Interviewer: An arginine on one of the target's helices meets several side chains of our nanobody at once. The target is an actinomycete protein with a PadR transcription regulator N-terminal domain.

Target: MRLTLQVQLTLRAMLDELDRELYGLELVEATGLPPGTIYPIMARLESAGWVSSRWEEIGQEAKGRPRRRYYRLCSGGIVQARAALASSDARRQARARGPIGDVLPGATG

Starting nanobody: QVQLVESGGGLVQAGGSLRLSCAASGSPISSYNTGWYRQAPGKQRELVAAILRSGETIYADSVKGRFTLSRDNAKNTVYLQMNSLKPEDTAVYYCNVWRGRDYWGQGTQVTVSS

Folding the sequences together gives this model.
């Protein structure tokens, strides 16, 4: 799967919230990406097996709003997402460290 | 803001064991998800194991049953116990924590000879 910048933003948002499931509007708010971008990304991630989803249980419709579809990263998805994002971060870190190494990104300490 | 220092790497014979440590300073390590990654020459960096803020652990298939993560909050340290080591485990191992931002250690070399 291609990791465009928009997909990377979505994965980072999900990786920061691994303790809970997120619904579409939460992902919109966290990423700044519109629903027309978020939902196709989630469909692609689910098709790739990185994300799973479930619908809110029927009894919760009594809250007077439409049912939410909740998303979470699967364990394999976490492994894959962290590997892909770590490669991007490693290239940025290598440029920031130069030949000395052993510093945090953007720091000389 | 957190700094990470890895230790425990070295040379070991196949079938042997090593314990890697990732000591954090500046913030509680329990506030972050923590991952161990490795990078062998000519290969991309890969996630080996992670311990989430919740305490849940995740392992790459290649290390399941052989590697065990633990977190000692009093010492602000995450450990990777590596048992039944194989030559293909040879790599530089990196500690990372993430929550909003990523922080990386410098890496520690693990070499497994046959």
């Amino acid at each position: 799967m291609r990791l465009t910048l928009q997909v990377q933003l979505t994965l980072r948002a999900m990786l920061d919230e691994l303790d809970r499931e997120l619904y579409g509007l939460e992902l919109v708010e966290a990423t700044g990406l519109p629903p027309g971008t978020i939902y196709p990304i989630m469909a692609r991630l689910e098709s790739a097996g990185w994300v799973s989803s479930r619908w809110e249980e029927i009894g919760q419709e009594a809250k007077g709003r439409p049912r939410r579809r909740y998303y979470r990263l699967c364990s394999g998805g976490i492994v894959q997402a962290r590997a892909a994002l770590a490669s991007s971060d490693a290239r940025r870190q290598a440029r920031a460290r130069g030949p000395i190494g052993d510093v945090l990104p953007g720091a000389t300490g | 803001q957190v700094q990470l220092v890895e230790s425990g790497g070295g040379l070991v014979q196949a079938g042997g064991s090593l314990r890697l440590s990732c000591a954090a300073s500046g913030s509680p390590i329990s506030s972050y998800n923590t991952g161990w990654y490795r990078q062998a020459p000519g290969k991309q960096r890969e996630l080996v194991a992670a311990i989430l803020r919740s305490g849940e652990t995740i392992y790459a298939d290649s290390v399941k049953g052989r590697f065990t993560l633990s977190r000692d909050n009093a010492k602000n340290t995450v450990y990777l116990q590596m048992n039944s080591l194989k030559p293909e485990d040879t790599a530089v191992y990196y500690c990372n924590v993430w929550r909003g931002r990523d922080y990386w250690g410098q890496g520690t070399q693990v070499t497994v000879s046959s």

How do they fit together?

Designer: That arginine is Arg82, numbering each chain sequentially, without an antibody scheme. The binder's Tyr37, Asn96, Trp98 and Asp102 surround it, while CDR2 reaches the target's Leu18, Asp19 and Ile78. All structures here, and all verdicts on binding, are computed rather than measured. Each trial alters the binder and is compared with the current lead, the best design so far.

Interviewer: What does Asp102Glu do?

Designer: Asp102, in CDR3, forms salt bridges with the target's Arg12 and Arg82, near the like-charged Asp89. Predicted affinity decreases. The variant cannot be placed reliably, but since the charge is unchanged, the extra length may be responsible.

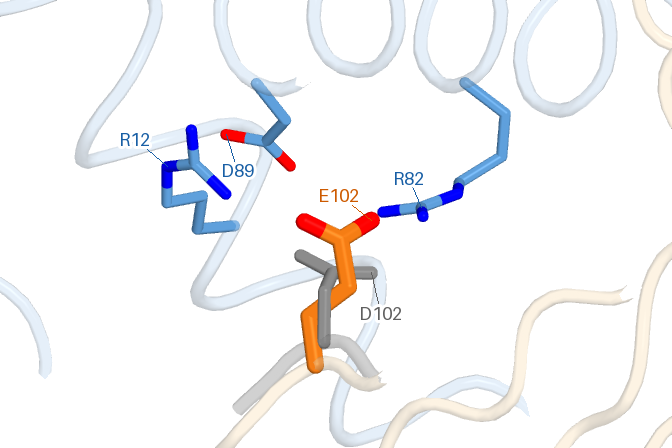
Asp102Glu overlaid on the lead's pose near the target's Arg12, Arg82 and Asp89, with the old side chain gray, the new orange and target residues blue. These views use one predicted model apiece and draw its polar contacts as dashes; some don't hold up in repeat predictions, and the text doesn't count them.

Interviewer: And Leu52Trp with Asp102Arg?

Designer: Leu52, in CDR2, rests against the target's Leu18, and Asp102 pairs with the arginines. Predicted affinity decreases sharply, and no dependable pose emerges. A positive charge among arginines could repel, or tryptophan could crowd Leu18.

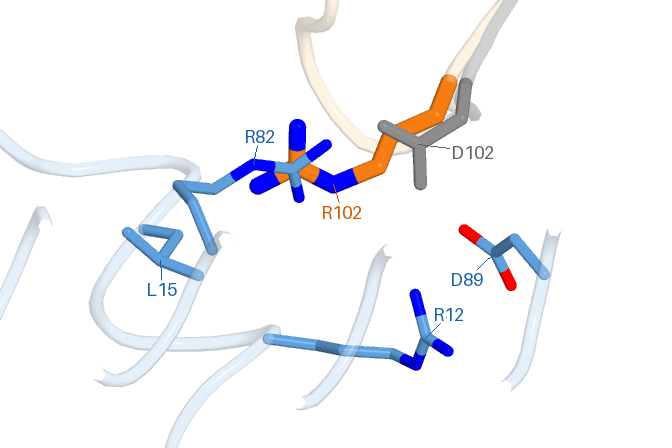
Asp102Arg overlaid on the lead's pose near the target's Arg12, Arg82 and Asp89.

Interviewer: What about Leu52Lys with Arg99Val?

Designer: Leu52 covers Leu18, while CDR3's Arg99 only grazes the target's Asp16. There is a large decrease in predicted affinity. The placement is uncertain, though lysine seems a poor partner for a nonpolar leucine.

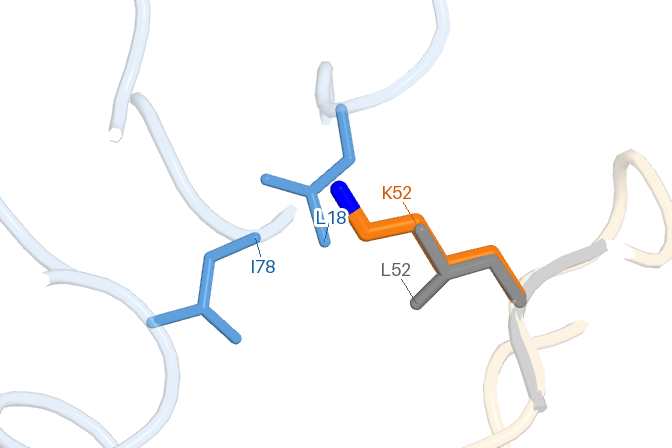
Leu52Lys overlaid on the lead's pose near the target's Leu18 and Ile78.

Interviewer: Ser54Asp together with Asn96Met?

Designer: Ser54, in CDR2, brushes the target's Asp19, and Asn96, in CDR3, hydrogen-bonds to Arg82. Predicted affinity decreases steeply, with the complex left unresolved. Methionine is a poor hydrogen-bond acceptor, and the new aspartate might repel Asp19.

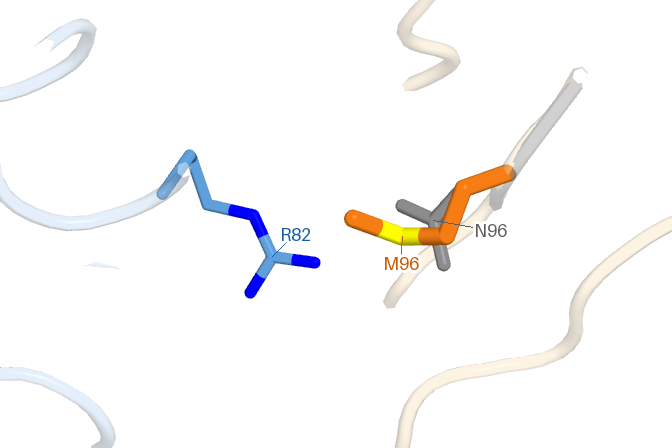
Asn96Met overlaid on the lead's pose near the target's Arg82.

Interviewer: How does Asn96Trp with Asp102His fare?

Designer: Both original residues make polar contacts with Arg82. The pair brings a large decrease in predicted affinity and no trustworthy structure. Replacing small oxygen-bearing groups with rings probably leaves that arginine short of partners.

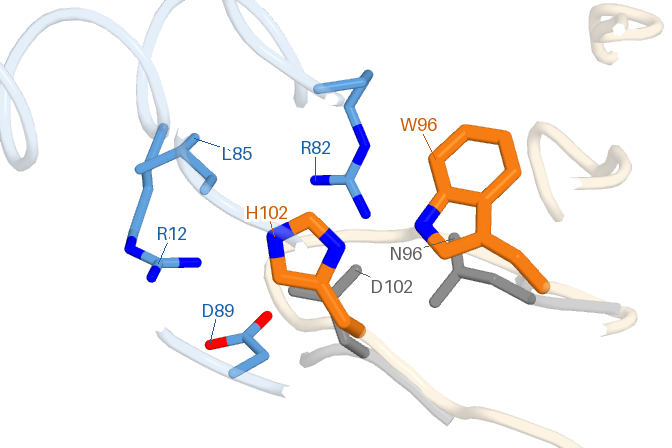
Asn96Trp and Asp102His overlaid on the lead's pose near the target's Arg12 and Arg82.

Interviewer: What happens with Ile58Val and Arg99Tyr?

Designer: Ile58, in CDR2, leans on the target's Ile78, and Arg99 skims Asp16. Predicted affinity increases, making this the current lead. Val58 contacts Ser75 as well as Ile78, Tyr99 lies against Asp16, and the binder's Leu47 also reaches Ile78. Closer packing is a plausible reason, but neither substitution can claim it alone.

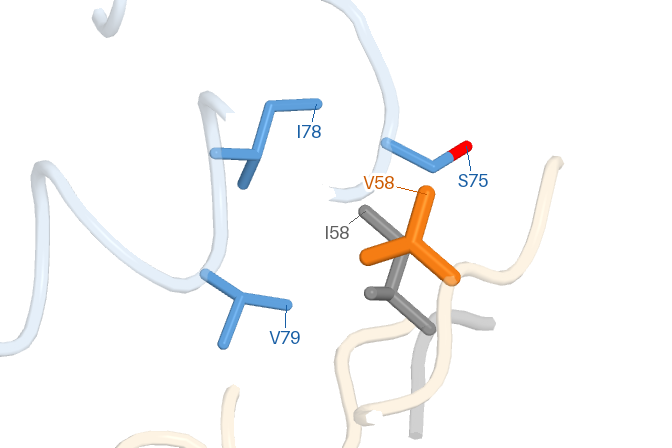
Ile58Val beside the target's Ser75, Ile78 and Val79.

Interviewer: From there, Arg53Phe with Asp102Asn?

Designer: CDR2's Arg53 forms a salt bridge with the target's Asp19, and in this lead Asp102 forms one with Arg82. Predicted affinity decreases greatly. No pose is convincing, perhaps because both substitutions remove a charge that complements the target.

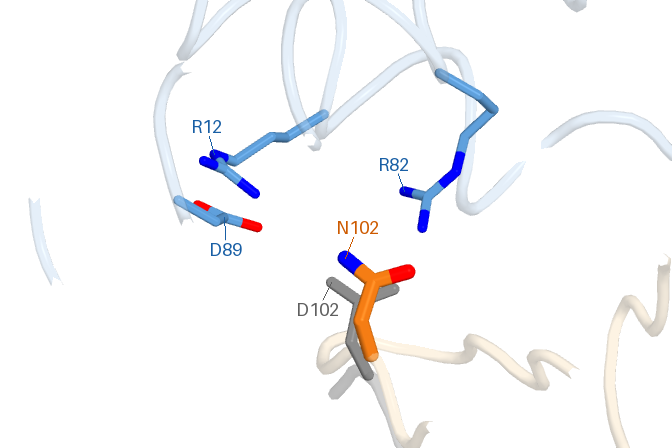
Asp102Asn overlaid on the lead's pose near the target's Arg12, Arg82 and Asp89.

Interviewer: And Arg53Asn with Tyr99Asn?

Designer: Arg53 pairs with Asp19, and Tyr99 sits against Asp16. The decrease in predicted affinity is large, and the binder's position is doubtful. Short, neutral asparagine presumably replaces neither arginine's charge and reach nor tyrosine's broad face.

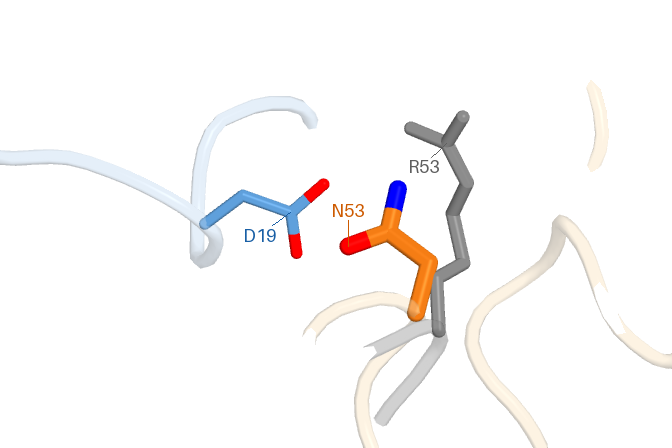
Arg53Asn overlaid on the lead's pose near the target's Asp19.

Interviewer: What comes of Leu52Met with Tyr99His?

Designer: The old residues contact Leu18 and Asp16, respectively. Predicted affinity decreases heavily, without a credible pose to explain why. Methionine is still nonpolar, so either leucine's branched shape matters or the smaller ring at 99 is costly.

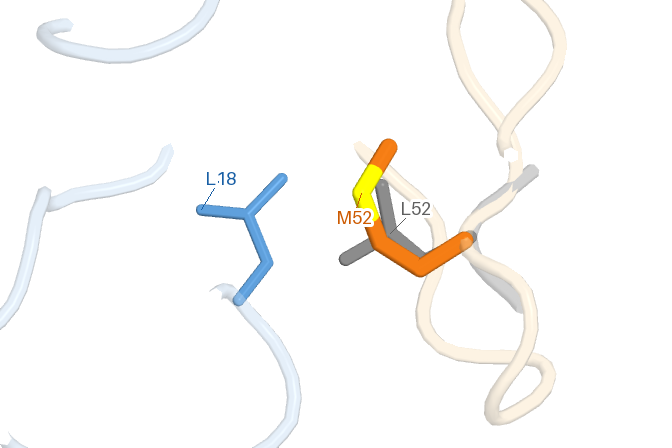
Leu52Met overlaid on the lead's pose near the target's Leu18.

Interviewer: What about Gly100Tyr alone?

Designer: Gly100, in CDR3, hydrogen-bonds to Asp16 through its backbone. Predicted affinity increases substantially, and this becomes the current lead. Tyr100 keeps that bond, rests against Asp16 and hydrogen-bonds to the target's Glu17, while Asp102 no longer sits close to Asp89. The ring probably fills space glycine leaves empty, with a polar tip suited to this acidic patch.

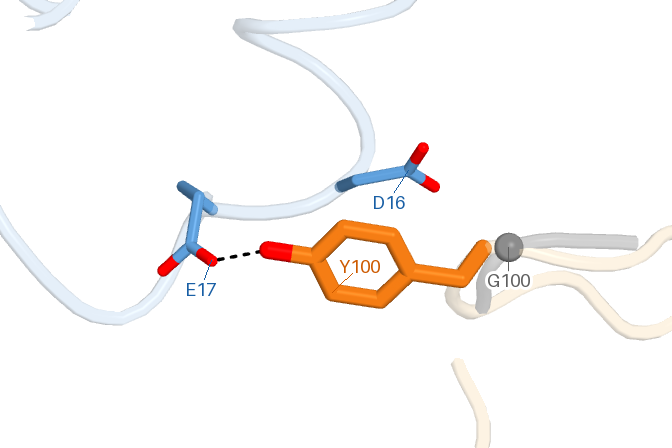
Gly100Tyr beside the target's Asp16 and Glu17.

Interviewer: Then Tyr99Arg with Tyr100His?

Designer: Both tyrosines lie against Asp16, and Tyr100 also bonds to Glu17. Predicted affinity decreases sharply. Arg99 hardly reaches Asp16, and His100 hydrogen-bonds to it but loses the packing and the Glu17 bond. Asp102 is near Asp89 again. This patch appears to reward close coverage more than an opposite charge.

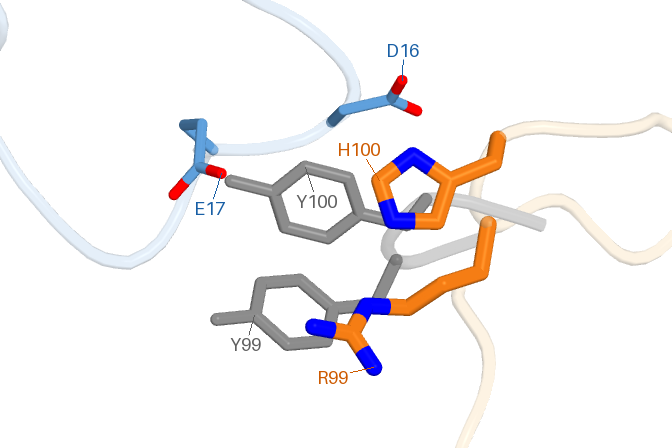
Tyr99Arg and Tyr100His beside the target's Asp16 and Glu17.

Interviewer: How about Ser54Leu with Glu56Ser?

Designer: These CDR2 residues make only glancing contact, Ser54 with Asp19 and Glu56 with Ser75. The result is a large decrease in predicted affinity, with no settled pose. Such faint contacts don't explain it, though the loop's shape might be affected.

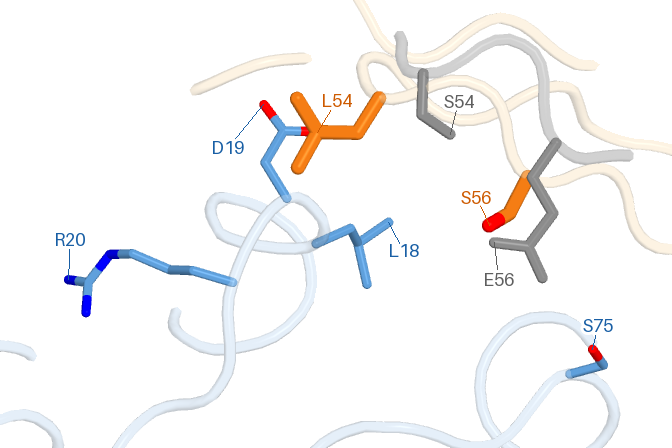
Ser54Leu and Glu56Ser overlaid on the lead's pose near the target's Asp19 and Ser75.

Interviewer: And Asn33Thr with Arg101Asn?

Designer: Asn33, in CDR1, just brushes the target's Leu15 and Leu18, and CDR3's Arg101 has no lasting partner on the target. Predicted affinity decreases steeply. The complex is poorly defined, and the original contacts offer no clear reason.

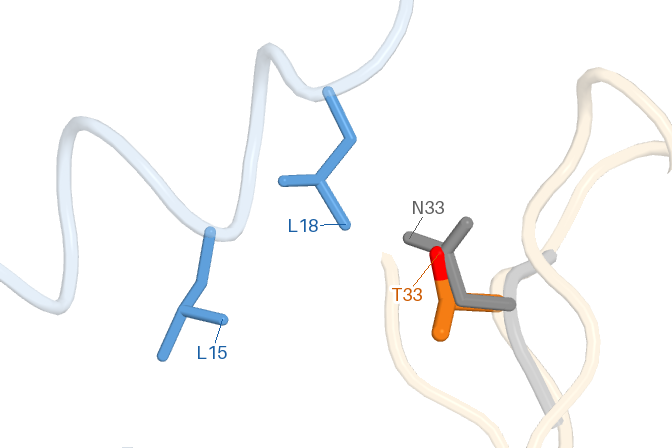
Asn33Thr overlaid on the lead's pose near the target's Leu15 and Leu18.

Interviewer: What does Tyr59Asn with Asn96Asp do?

Designer: Tyr59, in CDR2, grazes the target's Val79, and Asn96 hydrogen-bonds to Arg82. Here predicted affinity increases, and both substitutions enter the current lead. Asn59 stays marginal, while Asp96 forms a salt bridge with Arg82. Adding a complementary charge at nearly the same size is the likelier cause, although no trial separates the two.

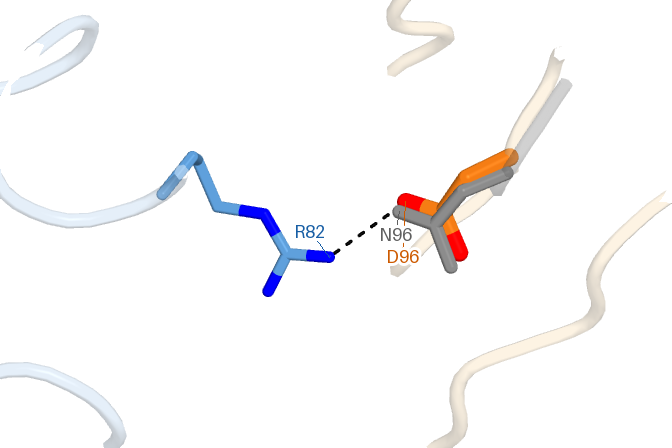
Asn96Asp beside the target's Arg82.

Interviewer: Arg101Tyr with Asp102Leu?

Designer: Arg101 lacks a steady contact, while Asp102 bridges Arg12 and Arg82. Predicted affinity is essentially unchanged, so the current lead stays. The binder shifts, with Tyr101 lying against and hydrogen-bonding to the target's Arg97, and Leu102 touching Asp89. The binder's Gln44 loses a hydrogen bond the lead makes to the target's Ser87. The new contacts may offset the lost ones.

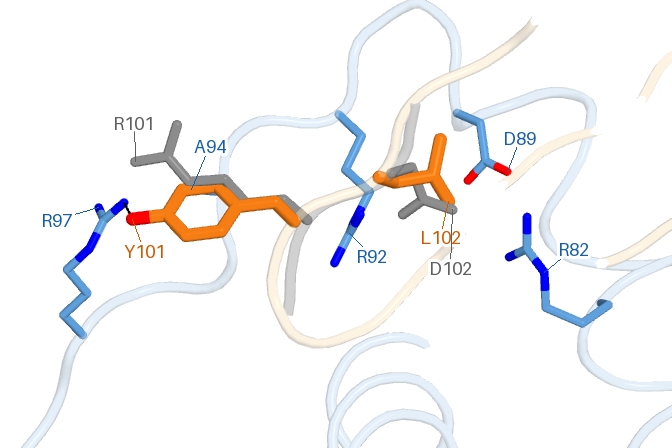
Arg101Tyr and Asp102Leu near the target's Arg82, Asp89 and Arg97, with the old binder overlaid on the new pose.

Interviewer: What about Asp102Trp by itself?

Designer: It replaces the same partner of Arg12 and Arg82. Predicted affinity decreases greatly. Trp102 contacts Arg12, Leu15 and Arg82 and hydrogen-bonds to Asp16, but the pose moves: the binder's Trp104 gains the target's Gln93, and Val58 leaves Ile78. The added surface apparently cannot repay the lost salt bridges and disturbed fit.

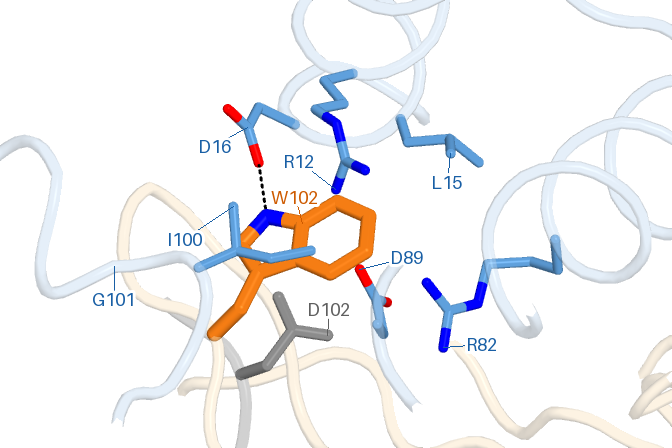
Asp102Trp beside the target's Arg12, Leu15, Asp16 and Arg82.

Interviewer: And Asn33Ala with Trp98Tyr?

Designer: Asn33 lightly touches Leu15 and Leu18. Trp98, in CDR3, lies against Leu15 and Arg82 and hydrogen-bonds to Leu15's backbone. A large decrease in predicted affinity follows, with no reliable placement. Tyrosine may be unable to reproduce that ring's span and bonding geometry, but Ala33 could also contribute.

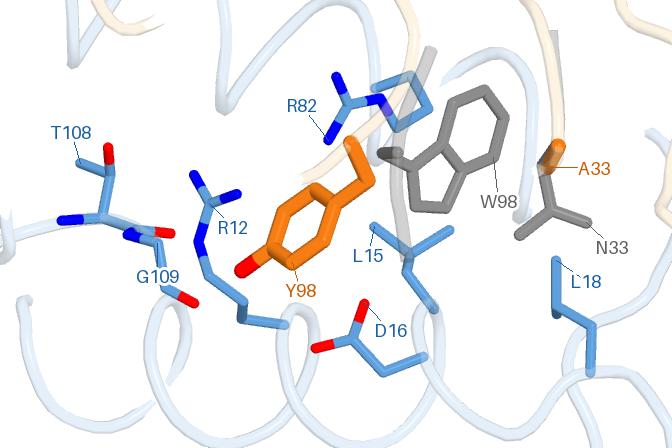
Trp98Tyr and Asn33Ala overlaid on the lead's pose near the target's Leu15, Leu18 and Arg82.

Interviewer: How does Tyr100Leu with Asp102Tyr fare?

Designer: Tyr100 engages Asp16 and Glu17, and Asp102 pairs with Arg12 and Arg82. Predicted affinity decreases. Leu100 keeps the Asp16 contacts but cannot bond to Glu17, Tyr102 merely rests on Arg82, and Gln44 lets go of Ser87. Packing alone seems not to replace these polar links.

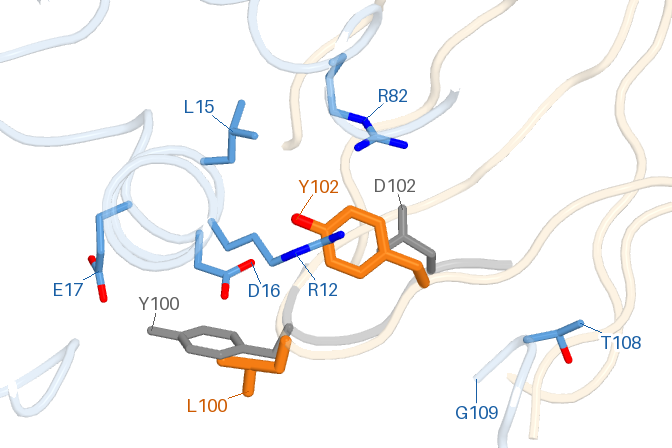
Tyr100Leu and Asp102Tyr beside the target's Arg12, Asp16, Glu17 and Arg82.

Interviewer: What happens with Val58Ile and Tyr100Gly?

Designer: Val58 touches Ser75 and Ile78, and Tyr100 spans Asp16 and Glu17. With these reversions, predicted affinity decreases. Ile58 keeps valine's partners, whereas Gly100 retains only its backbone bond, and the Gln44 bond to Ser87 disappears. Losing the tyrosine is the likelier cause, given its earlier effect alone.

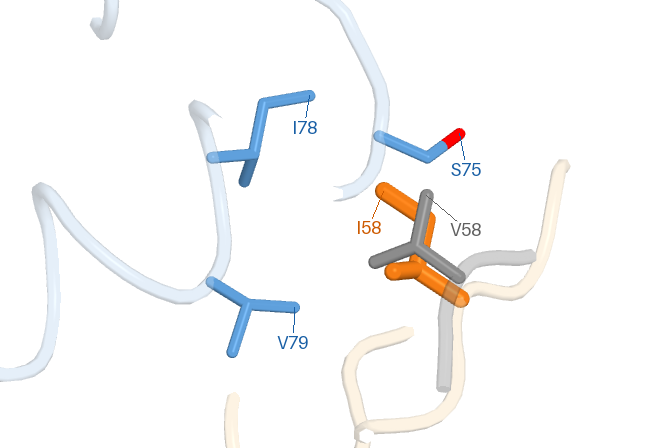
Val58Ile beside the target's Ser75, Ile78 and Val79.

Interviewer: Which design comes out best overall?

Designer: The one carrying Ile58Val, Tyr59Asn, Asn96Asp, Arg99Tyr and Gly100Tyr. Its predicted affinity is far above the starting design's, and its interface is modelled with confidence.

Final nanobody: QVQLVESGGGLVQAGGSLRLSCAASGSPISSYNTGWYRQAPGKQRELVAAILRSGETVNADSVKGRFTLSRDNAKNTVYLQMNSLKPEDTAVYYCDVWYYRDYWGQGTQVTVSS

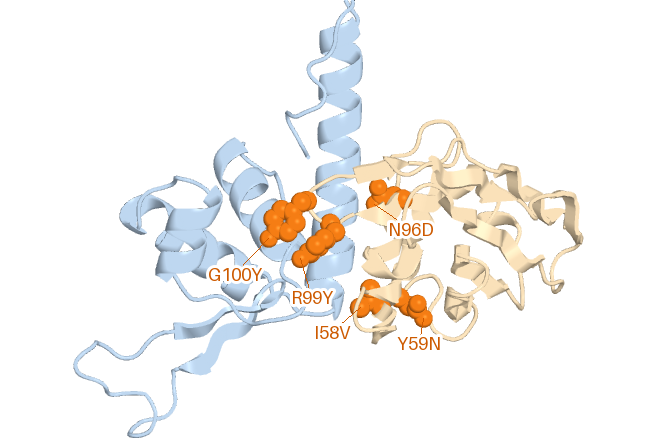
The whole final complex, with the target pale blue, the binder pale orange and side chains that differ from the start as orange spheres.

Interviewer: So what does this target want from a binder?

Designer: The predictions favor short acidic side chains at binder positions 96 and 102, facing the target's Arg82 and Arg12, with Tyr37 and Trp98 also enclosing Arg82. Over the target's Asp16 and Glu17 they favor tyrosines at 99 and 100, with the clearest evidence for 100.

In CDR2, they favor keeping Leu52 against Leu18, Arg53 opposite Asp19 and a branched nonpolar residue at 58 against Ile78, though these positions change only in paired substitutions. From the framework, Leu47, Trp104 and Gln44 meet the target's Val79, Ala86 and Ser87.

They disfavor bulky residues at 96, lengthening or enlarging Asp102 on its own, and giving up salt bridges without compensating contacts. Even lightly engaged positions such as 33, 54 and 56 deserve caution, since every variant altering them has much lower predicted affinity.